# Fitting an antibody to an acidic, helical face of an HTH domain

The site reviewed here is a mixed surface: mostly helical, with greasy leucine and alanine patches broken up by acidic side chains, a few polar ones and a lysine. A binder has to cover the greasy parts, answer the lysine with the opposite charge, and avoid setting its own negative charge against the target's. The target is the HTH IS408-type domain-containing protein, from bacteria. Helix-turn-helix domains are best known for binding DNA.

Target sequence: MATKRIAMRQLREILRLRLHAKLSMRQIKDSLRLSLGAIQKAVSKAEELDLHWDTIEQLDNTQLAAKIYPQADSVKSSTKVLPDWVEVYQELQI

The binder is an antibody Fv, a heavy-chain and a light-chain variable domain, numbered sequentially along each chain.

Starting design: VH: DVQLKQSGPGLVQPSQSLSITCTVSGFSLTSYSVHWVRQSPGKGLEWLGVILSEGTPSYNAAFISRLTISKDNSKSQVFFKMNSLQANDTGIYYCGRLELGDAMDYWGQGTSVTVSS VL: DIQMTQTTSSLSASLGDRVTISCRASQDIYNFLNWYQQKPDGTVKLLIYYASRLQSGVPSRFSGSGSGTDYSLTISNLEQEDIATYFCQQSFSASRTFGGGTKLEIK

In silico complex, binder last:
Amino acid sequence: MATKRIAMRQLREILRLRLHAKLSMRQIKDSLRLSLGAIQKAVSKAEELDLHWDTIEQLDNTQLAAKIYPQADSVKSSTKVLPDWVEVYQELQI
Amino acid sequence: DVQLKQSGPGLVQPSQSLSITCTVSGFSLTSYSVHWVRQSPGKGLEWLGVILSEGTPSYNAAFISRLTISKDNSKSQVFFKMNSLQANDTGIYYCGRLELGDAMDYWGQGTSVTVSS
Amino acid sequence: DIQMTQTTSSLSASLGDRVTISCRASQDIYNFLNWYQQKPDGTVKLLIYYASRLQSGVPSRFSGSGSGTDYSLTISNLEQEDIATYFCQQSFSASRTFGGGTKLEIK
């Protein structure tokens, strides 16, 4: 399985475009040149958590990364999460 | 001013349904989600579910088989319905608005529900 | 689910005292910790969000602190109106869980 990294700046822009600017998933993909799976994972998690854009703006990178990618921290327990990068696992089963 | 006002029955027979209406004022249901919490003697405060601003409900897994949350944006009303009540469902049921810091910043007055055994 | 533990279920104090109520999470919750006050009549108010931020309209004698798994609510200069049950609540996960509550009484 391929691990894809996204920068925290990219994560925040995904969420801004979806939650604040109200773009479709396709529009976000075309704008940021990220996989649809990475975008869907971030957006789906934010919606599950009921995160509003105003809330996201108040969070530091550590808080936001932990909220959106909680499994990444447990997988890397021997290494501290860096503020600018998060590892994401993508696996789609049809 | 932000207010959430609750209505609904206080005494429920076993296996009956509970219906509570949360009527909101001072904010739009299209801008804020409304969450539901109950307090019972056996389990204290429990989060039950939410109706998101865009209209999708989400439920605590323990309640998903018997809980339905819906809303009417134009009437500023959120509807809570729980089926198959038993004695351990006795408690106080609250609706609340989610805001700052992922917190319920305004709560309804509570609906006291007694399920006779 | 993330367990929230308030080991003190009841606390007695005198007017003017400084009291501290503790809350522990079963895992790091990254300061996604809220404090609520439930009055004897059942009304509930938000006091503190993000572990330490004071909600608008809440007296400054209330403060929150902590990080990681360990959090506290402090009430300085205790007043009669502070008779209530205090609940911590984590909002880190979608399954928002509460502590068992700490009932504060005046001696």

Every structure and outcome below was computed, not measured: the effect of each sequence change was read from how a structure prediction model scored the interface.

In the starting model, the light chain covered the target's helical stretch from Thr55 to Lys67, mainly through Tyr30, Phe32, Tyr50 and Phe92. The heavy chain faced Asp50 and Asp54, and its Asp102 formed a salt bridge with the target's Lys67. Each variant below was compared with the best design so far, the parent.

## Light chain: glycine in place of Asn31, phenylalanine in place of Tyr50

Asn31, in CDR-L1, made only slight contact with the target's Gln63. Tyr50, in CDR-L2, lay against target residues Thr55, Gln58 and Leu59. The variant carried both substitutions.

It was predicted to bind more tightly than the starting design and became the parent. Phe50 covered the same three target residues, while Gly31 had no steady contact. Heavy-chain Leu100 now rested on the target's Asp54, and heavy-chain Glu99 no longer sat close to that like-charged residue. Phe50 kept the aromatic ring without the hydroxyl, which may suit a partly greasy patch, but the two substitutions were not separated.

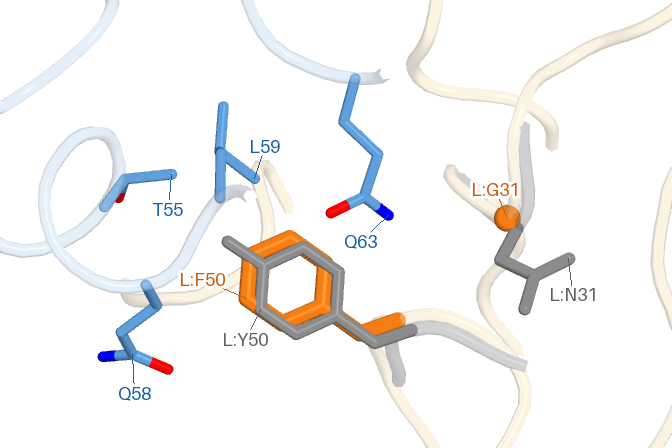
Phenylalanine in place of light-chain Tyr50 and glycine in place of Asn31, with the old side chains gray, the new ones orange and target residues Thr55, Gln58, Leu59 and Gln63 blue. Here and below, any dashes link polar atoms that lie close in one sampled model; only those that persist from model to model count as bonds in the text.

## Light chain: leucine in place of Phe92

Phe92, in CDR-L3, lay against the target's Ala66 and Lys67. This substitution exchanged its aromatic ring for a smaller, branched aliphatic chain.

The variant scored above the parent and replaced it. Leu92 touched the same two target residues, so the listed contacts do not explain the gain. A more compact greasy side chain may simply fit better beside a small alanine.

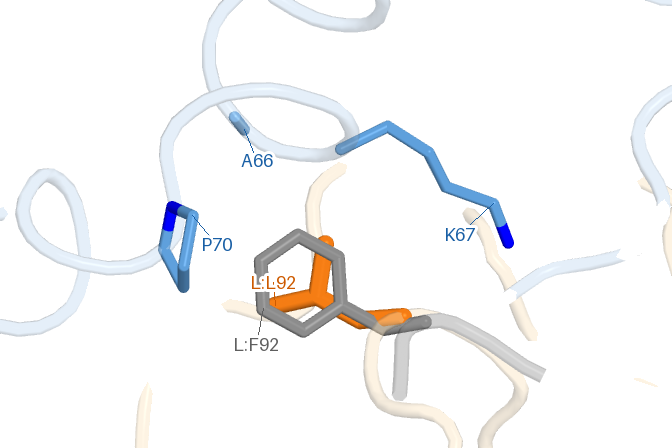
Leucine in place of light-chain Phe92, near target residues Ala66, Lys67 and Pro70.

## Heavy chain: tyrosine in place of Ser33, isoleucine in place of Leu98

Ser33, in CDR-H1, hydrogen-bonded to the target's Asp50. Leu98, in CDR-H3, only grazed the target's Leu49. The variant put a large aromatic residue at the first position and a differently branched aliphatic one at the second.

By the model, it was less likely to bind than the parent, which was kept. Tyr33 lay against Asp50 in place of the hydrogen bond, and Ile98 made slight contact with Asp50. Heavy-chain Leu52 lost its packing against Asp50, as did Leu100 against Asp54. The bulk of Tyr33 may have disturbed its neighbors, though the effect of Ile98 cannot be separated out.

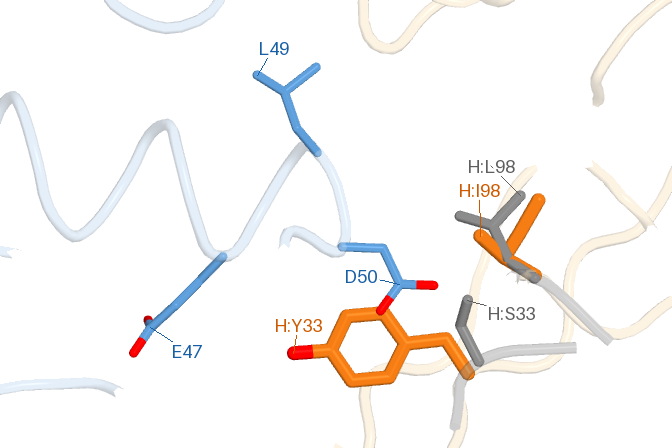
Tyrosine in place of heavy-chain Ser33 and isoleucine in place of Leu98, with target residues Glu47, Leu49 and Asp50.

## Light chain: arginine in place of Tyr30, tyrosine in place of Phe32

Both positions are in CDR-L1. Tyr30 rested on the target's Thr62 and Ala66, and its backbone hydrogen-bonded to Gln63. Phe32 lay against Leu59, Gln63 and Lys67. The variant put a charged, flexible chain at position 30 and added a hydroxyl at position 32.

It was predicted to bind far more weakly, and the parent stood. The model did not place either new residue reliably, so no replacement contacts can be read. One plausible cause is the loss of Tyr30's aromatic surface for a positive charge, but the pair leaves the blame undivided.

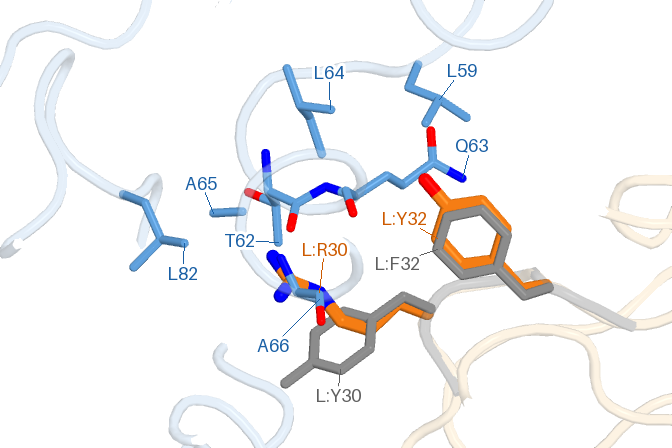
Arginine in place of light-chain Tyr30 and tyrosine in place of Phe32, laid onto the parent's pose, near target residues Leu59, Thr62, Gln63, Leu64, Ala65, Ala66 and Leu82.

## Heavy chain: serine in place of Leu100

Leu100, in CDR-H3, rested on the target's Asp54 and Thr55. Serine is smaller and polar.

The variant scored level with the parent, which was retained. Ser100 only skimmed the same two target residues. The leucine's greasy surface probably earned little beside an aspartate and a threonine, so losing it cost little.

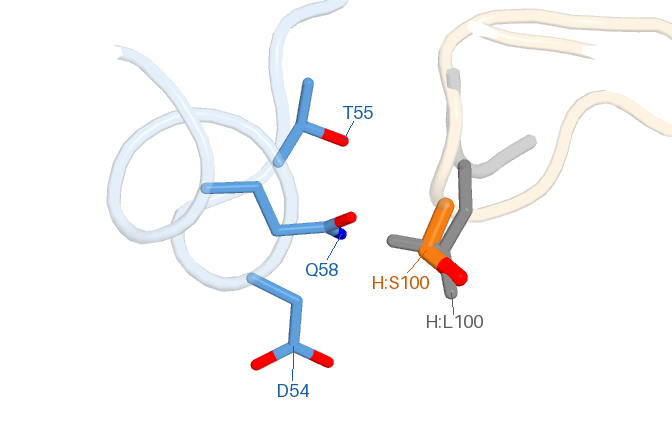
Serine in place of heavy-chain Leu100, beside target residues Asp54, Thr55 and Gln58.

## Heavy chain: glycine in place of Glu99

Glu99, in CDR-H3, made slight contact with the target's His52, in a neighborhood that also holds Asp50 and Asp54. Glycine removed both the side chain and its negative charge.

This variant was more likely to bind than the parent, by the model, and took its place. Gly99 had no steady contact of its own. Next to it, Leu100 now lay against His52, and its backbone hydrogen-bonded to Thr55 and Gln58. Relief from negative charge near the target's acidic residues is the likeliest reason.

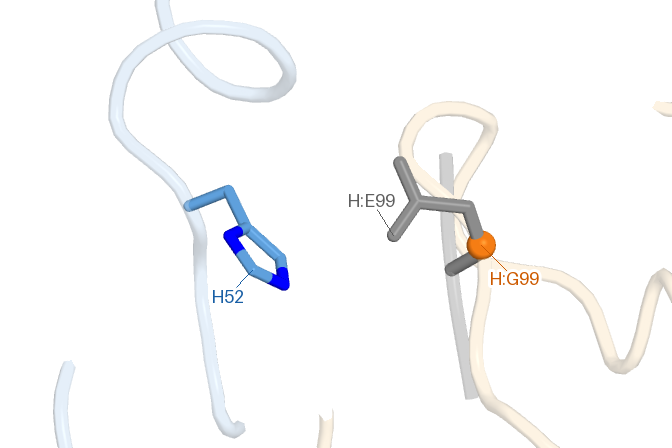
Glycine in place of heavy-chain Glu99, near the target's His52.

## Heavy chain: serine in place of Leu100; light chain: leucine in place of Ala94

Leu100 was now in the setting just described, touching His52 and Asp54 and hydrogen-bonding through its backbone to Thr55 and Gln58. Light-chain Ala94, in CDR-L3, lightly touched the target's Glu48 and Leu49. The variant shortened the first side chain and lengthened the second.

No real difference from the parent was predicted, and neither substitution was carried forward. Ser100 kept the backbone hydrogen bonds and the contact with Asp54 but left His52. Leu94 settled against Leu49, heavy-chain His35 gained a hydrogen bond to Asp50, and the backbone of light-chain Leu92 gained one to Lys67. These additions did not register as a benefit, and the contacts do not show why.

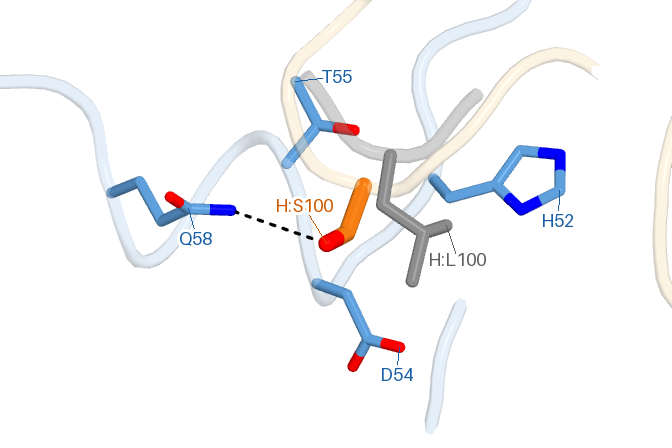
Serine in place of heavy-chain Leu100, with target residues His52, Asp54, Thr55 and Gln58.

## Heavy chain: glycine in place of Ser31

Ser31, in CDR-H1, sat at the edge of the interface, just reaching the target's His52. Glycine removed its small polar side chain.

The variant was expected to bind about as well as the parent, which remained in place. Gly31 made the same slight contact with His52. A side chain that contributed so little could probably be dropped without consequence.

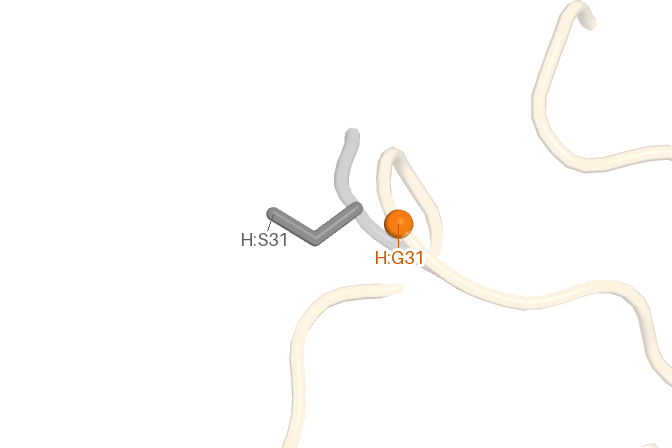
Glycine in place of heavy-chain Ser31, a position with no target residue close enough to be drawn.

## Light chain: methionine in place of Tyr30

Tyr30 still lay against the target's Thr62 and Ala66, with its backbone hydrogen-bonded to Gln63. Methionine is also greasy, but it is flexible and has no ring. Here the position was tested alone.

The variant scored far below the parent, which was kept. Met30 held the backbone hydrogen bond to Gln63 but lost the packing on Thr62 and Ala66. That points to the broad aromatic side chain, rather than greasiness alone, as what mattered here.

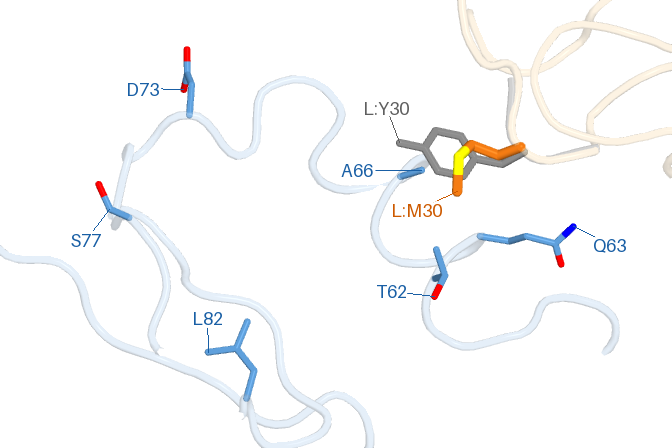
Methionine in place of light-chain Tyr30, with target residues Thr62, Gln63, Ala66, Asp73, Ser77 and Leu82.

## Heavy chain: serine in place of Leu100; light chain: arginine in place of Ser93

Leu100 had the same contacts as before with His52, Asp54, Thr55 and Gln58. Light-chain Ser93, in CDR-L3, only brushed the target's Leu49. Arginine offered a much longer, positively charged side chain.

The model rated this variant and the parent about equal, so the parent stayed. Ser100 again kept its backbone hydrogen bonds and its contact with Asp54. Arg93 reached further, its side chain hydrogen-bonding to the backbone of Ala66 and resting on Pro70, and heavy-chain His35 hydrogen-bonded to Asp50. The new contacts brought no predicted gain, for no evident reason.

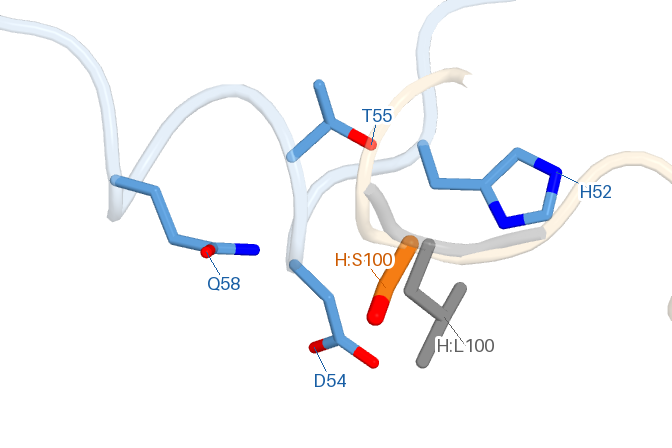
Serine in place of heavy-chain Leu100, shown with target residues His52, Asp54, Thr55 and Gln58.

## Light chain: phenylalanine in place of Tyr30, glutamate in place of Leu92

Tyr30 had its usual contacts with Thr62, Ala66 and Gln63, and Leu92 lay against Ala66 and Lys67. The variant removed only a hydroxyl at position 30, but put a negative charge at position 92, near the target's lysine.

Predicted binding was far weaker, and the parent was unchanged. Neither new residue was placed with confidence. Glutamate might have been expected to pair with Lys67, but it also set a charge where a greasy side chain had met Ala66. Which substitution did the harm cannot be told from this pair.

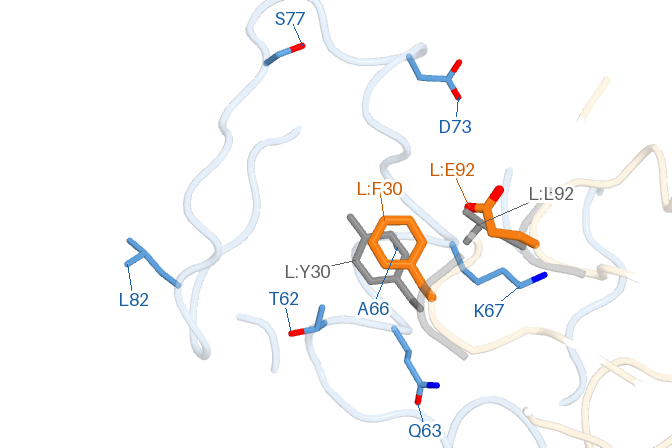
Phenylalanine in place of light-chain Tyr30 and glutamate in place of Leu92, near target residues Thr62, Gln63, Ala66, Lys67, Asp73, Ser77 and Leu82.

## Heavy chain: glycine in place of Ser33, serine in place of Leu100

Ser33 hydrogen-bonded to the target's Asp50. Leu100 touched His52 and Asp54, with backbone hydrogen bonds to Thr55 and Gln58. The variant made both positions smaller.

It was predicted to bind more tightly than the parent, and both substitutions were carried forward. Gly33 only grazed Asp50, but His35 now hydrogen-bonded to that residue. Ser100 kept the backbone hydrogen bonds alone. The backbone of heavy-chain Leu98 gained a hydrogen bond to His52, and light-chain Ala94 came to rest on Glu48. Less bulk at position 33 may have let its neighbors settle closer, but glycine was not tested there by itself.

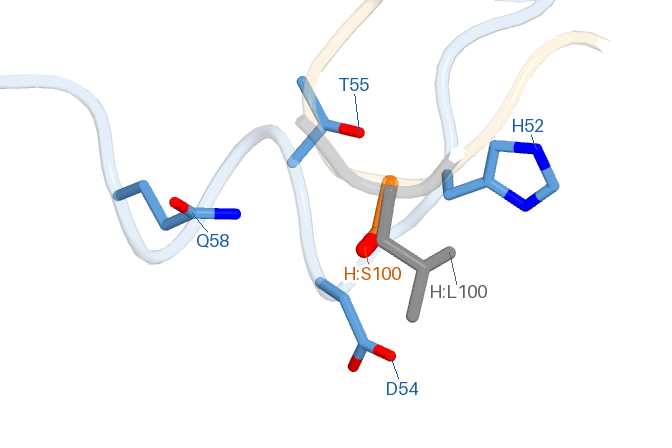
Serine in place of heavy-chain Leu100, in the variant that also carried Gly33, with target residues His52, Asp54, Thr55 and Gln58.

## Light chain: tryptophan in place of Phe32

Phe32 lay against the target's Leu59, Gln63 and Lys67. Tryptophan is aromatic too, but larger, and it can hydrogen-bond.

The variant was far less likely to bind, by the model, and the parent held. Trp32 covered the same target residues, and its side chain even hydrogen-bonded to the backbone of Gln63. Elsewhere, heavy-chain Ser100 lost its backbone hydrogen bonds to Thr55 and Gln58 while gaining a hydrogen bond to Asp54, and heavy-chain Asp102 came away from Thr55. The extra size probably pushed the surrounding contacts out of place.

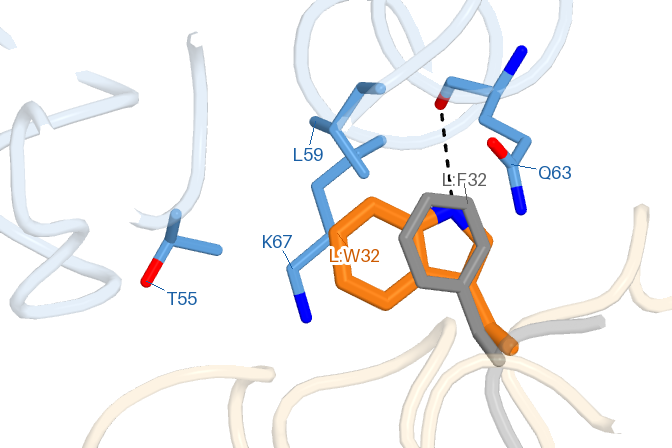
Tryptophan in place of light-chain Phe32, against target residues Thr55, Leu59, Gln63 and Lys67.

## Heavy chain: leucine in place of Asp102

Asp102, in CDR-H3, formed a salt bridge with the target's Lys67 and lay against Thr55. Leucine is of similar size but carries no charge.

This variant scored far below the parent, which was retained. The model gave no reliable position for Leu102. Leucine cannot form a salt bridge, so the target's lysine probably lost its charged partner.

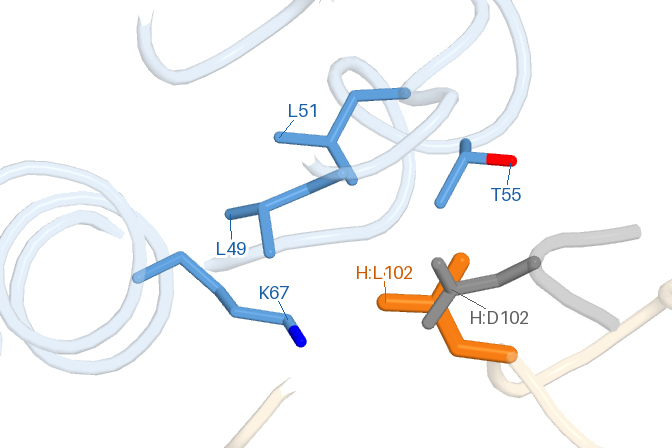
Leucine in place of heavy-chain Asp102, near target residues Leu49, Leu51, Thr55 and Lys67.

## Light chain: glutamine in place of Tyr30, leucine in place of Tyr49

Tyr30 had the same contacts as before. Tyr49, a framework residue, barely reached the target's Gln58. The variant replaced both aromatic rings.

Binding was predicted to be far weaker, and neither substitution was kept. Gln30 retained the backbone hydrogen bond to Gln63 and some contact with Ala66, but not with Thr62. Leu49 had no steady contact, and heavy-chain Ser100 formed a backbone-to-backbone hydrogen bond with Thr55. Loss of the ring at position 30 is the likelier cause, though the pair does not prove it.

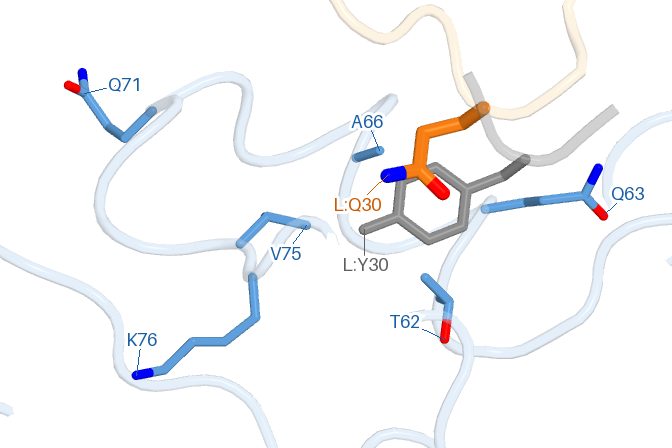
Glutamine in place of light-chain Tyr30, with target residues Thr62, Gln63, Ala66, Gln71, Val75 and Lys76.

## Heavy chain: valine in place of Ser100

Ser100 met the target only through backbone hydrogen bonds to Thr55 and Gln58. Valine restored a greasy side chain, shorter than the original leucine.

The variant came out even with the parent, which stayed as it was. Val100 kept the backbone hydrogen bonds and added contact with His52 and Asp54. Greasy contact with those polar residues probably added little.

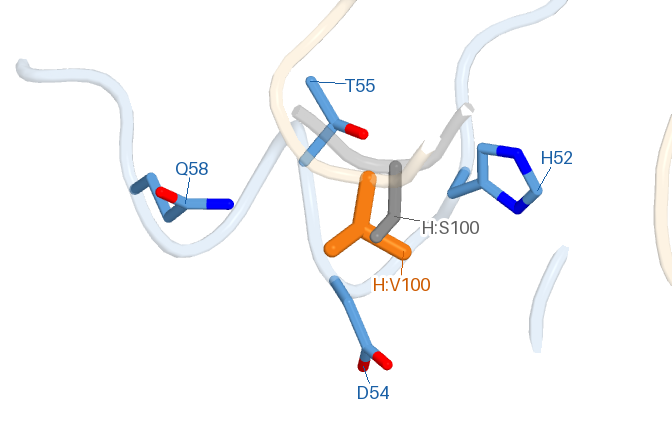
Valine in place of heavy-chain Ser100, beside target residues His52, Asp54, Thr55 and Gln58.

## Heavy chain: phenylalanine in place of Gly33; light chain: glutamate in place of Leu92

Gly33 only grazed the target's Asp50, while Leu92 rested on Ala66 and Lys67. The variant brought a bulky ring to the first position and a negative charge to the second.

It was predicted to bind far more weakly than the parent, which was not replaced. Neither new side chain was confidently placed. Bulk at position 33 and charge at position 92 are both plausible causes, and this pair cannot separate them.

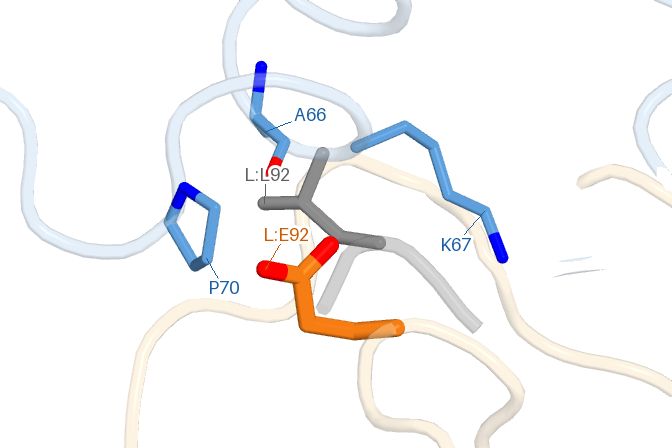
Glutamate in place of light-chain Leu92, near target residues Ala66, Lys67 and Pro70.

## The best design overall

The best design was the variant that introduced heavy-chain Gly33 and Ser100. It also carried heavy-chain Gly99 and light-chain Gly31, Phe50 and Leu92, and was predicted to bind far more tightly than the starting design.

Final design: VH: DVQLKQSGPGLVQPSQSLSITCTVSGFSLTSYGVHWVRQSPGKGLEWLGVILSEGTPSYNAAFISRLTISKDNSKSQVFFKMNSLQANDTGIYYCGRLGSGDAMDYWGQGTSVTVSS VL: DIQMTQTTSSLSASLGDRVTISCRASQDIYGFLNWYQQKPDGTVKLLIYFASRLQSGVPSRFSGSGSGTDYSLTISNLEQEDIATYFCQQSLSASRTFGGGTKLEIK

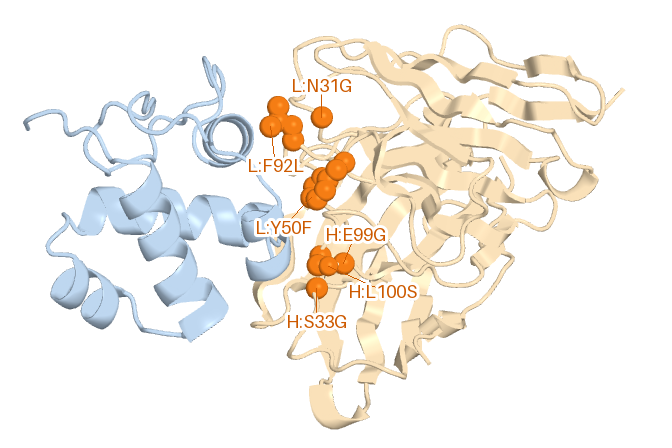
The whole final complex, with the target pale blue, the binder pale orange and the side chains that differ from the start shown as orange spheres.

## What this target wants from a binder

The predictions favor a light chain that covers the helical face with well-sized, uncharged side chains. Position 30 wants tyrosine against Thr62 and Ala66: methionine alone was far worse, and arginine, glutamine and phenylalanine all failed to score well in pairs. Position 32 wants phenylalanine against Leu59, Gln63 and Lys67, since tryptophan was far worse; tyrosine there was tried only alongside Arg30. Position 92 favors leucine over phenylalanine beside Ala66 and Lys67. Glutamate is best avoided there, with the caution that it was never tested alone. Phenylalanine at position 50 suits Thr55, Gln58 and Leu59, though its benefit was not separated from that of Gly31.

On the heavy chain, the predictions favor keeping the acid at position 102 for Lys67, and no acid at position 99, near Asp50 and Asp54. Position 33 appears to want a small residue, as both aromatic replacements scored poorly, but every test there was paired. Position 100 is forgiving: serine, leucine and valine scored much alike where the comparison was clean, and the backbone there makes the hydrogen bonds to Thr55 and Gln58.

Extra contacts alone were a poor guide, as light-chain Arg93 and Trp32 showed. Heavy-chain His35 and Leu52, and light-chain Arg53, Ser91 and Arg96, also touch the target in the final model, but they were never varied, so their importance remains open.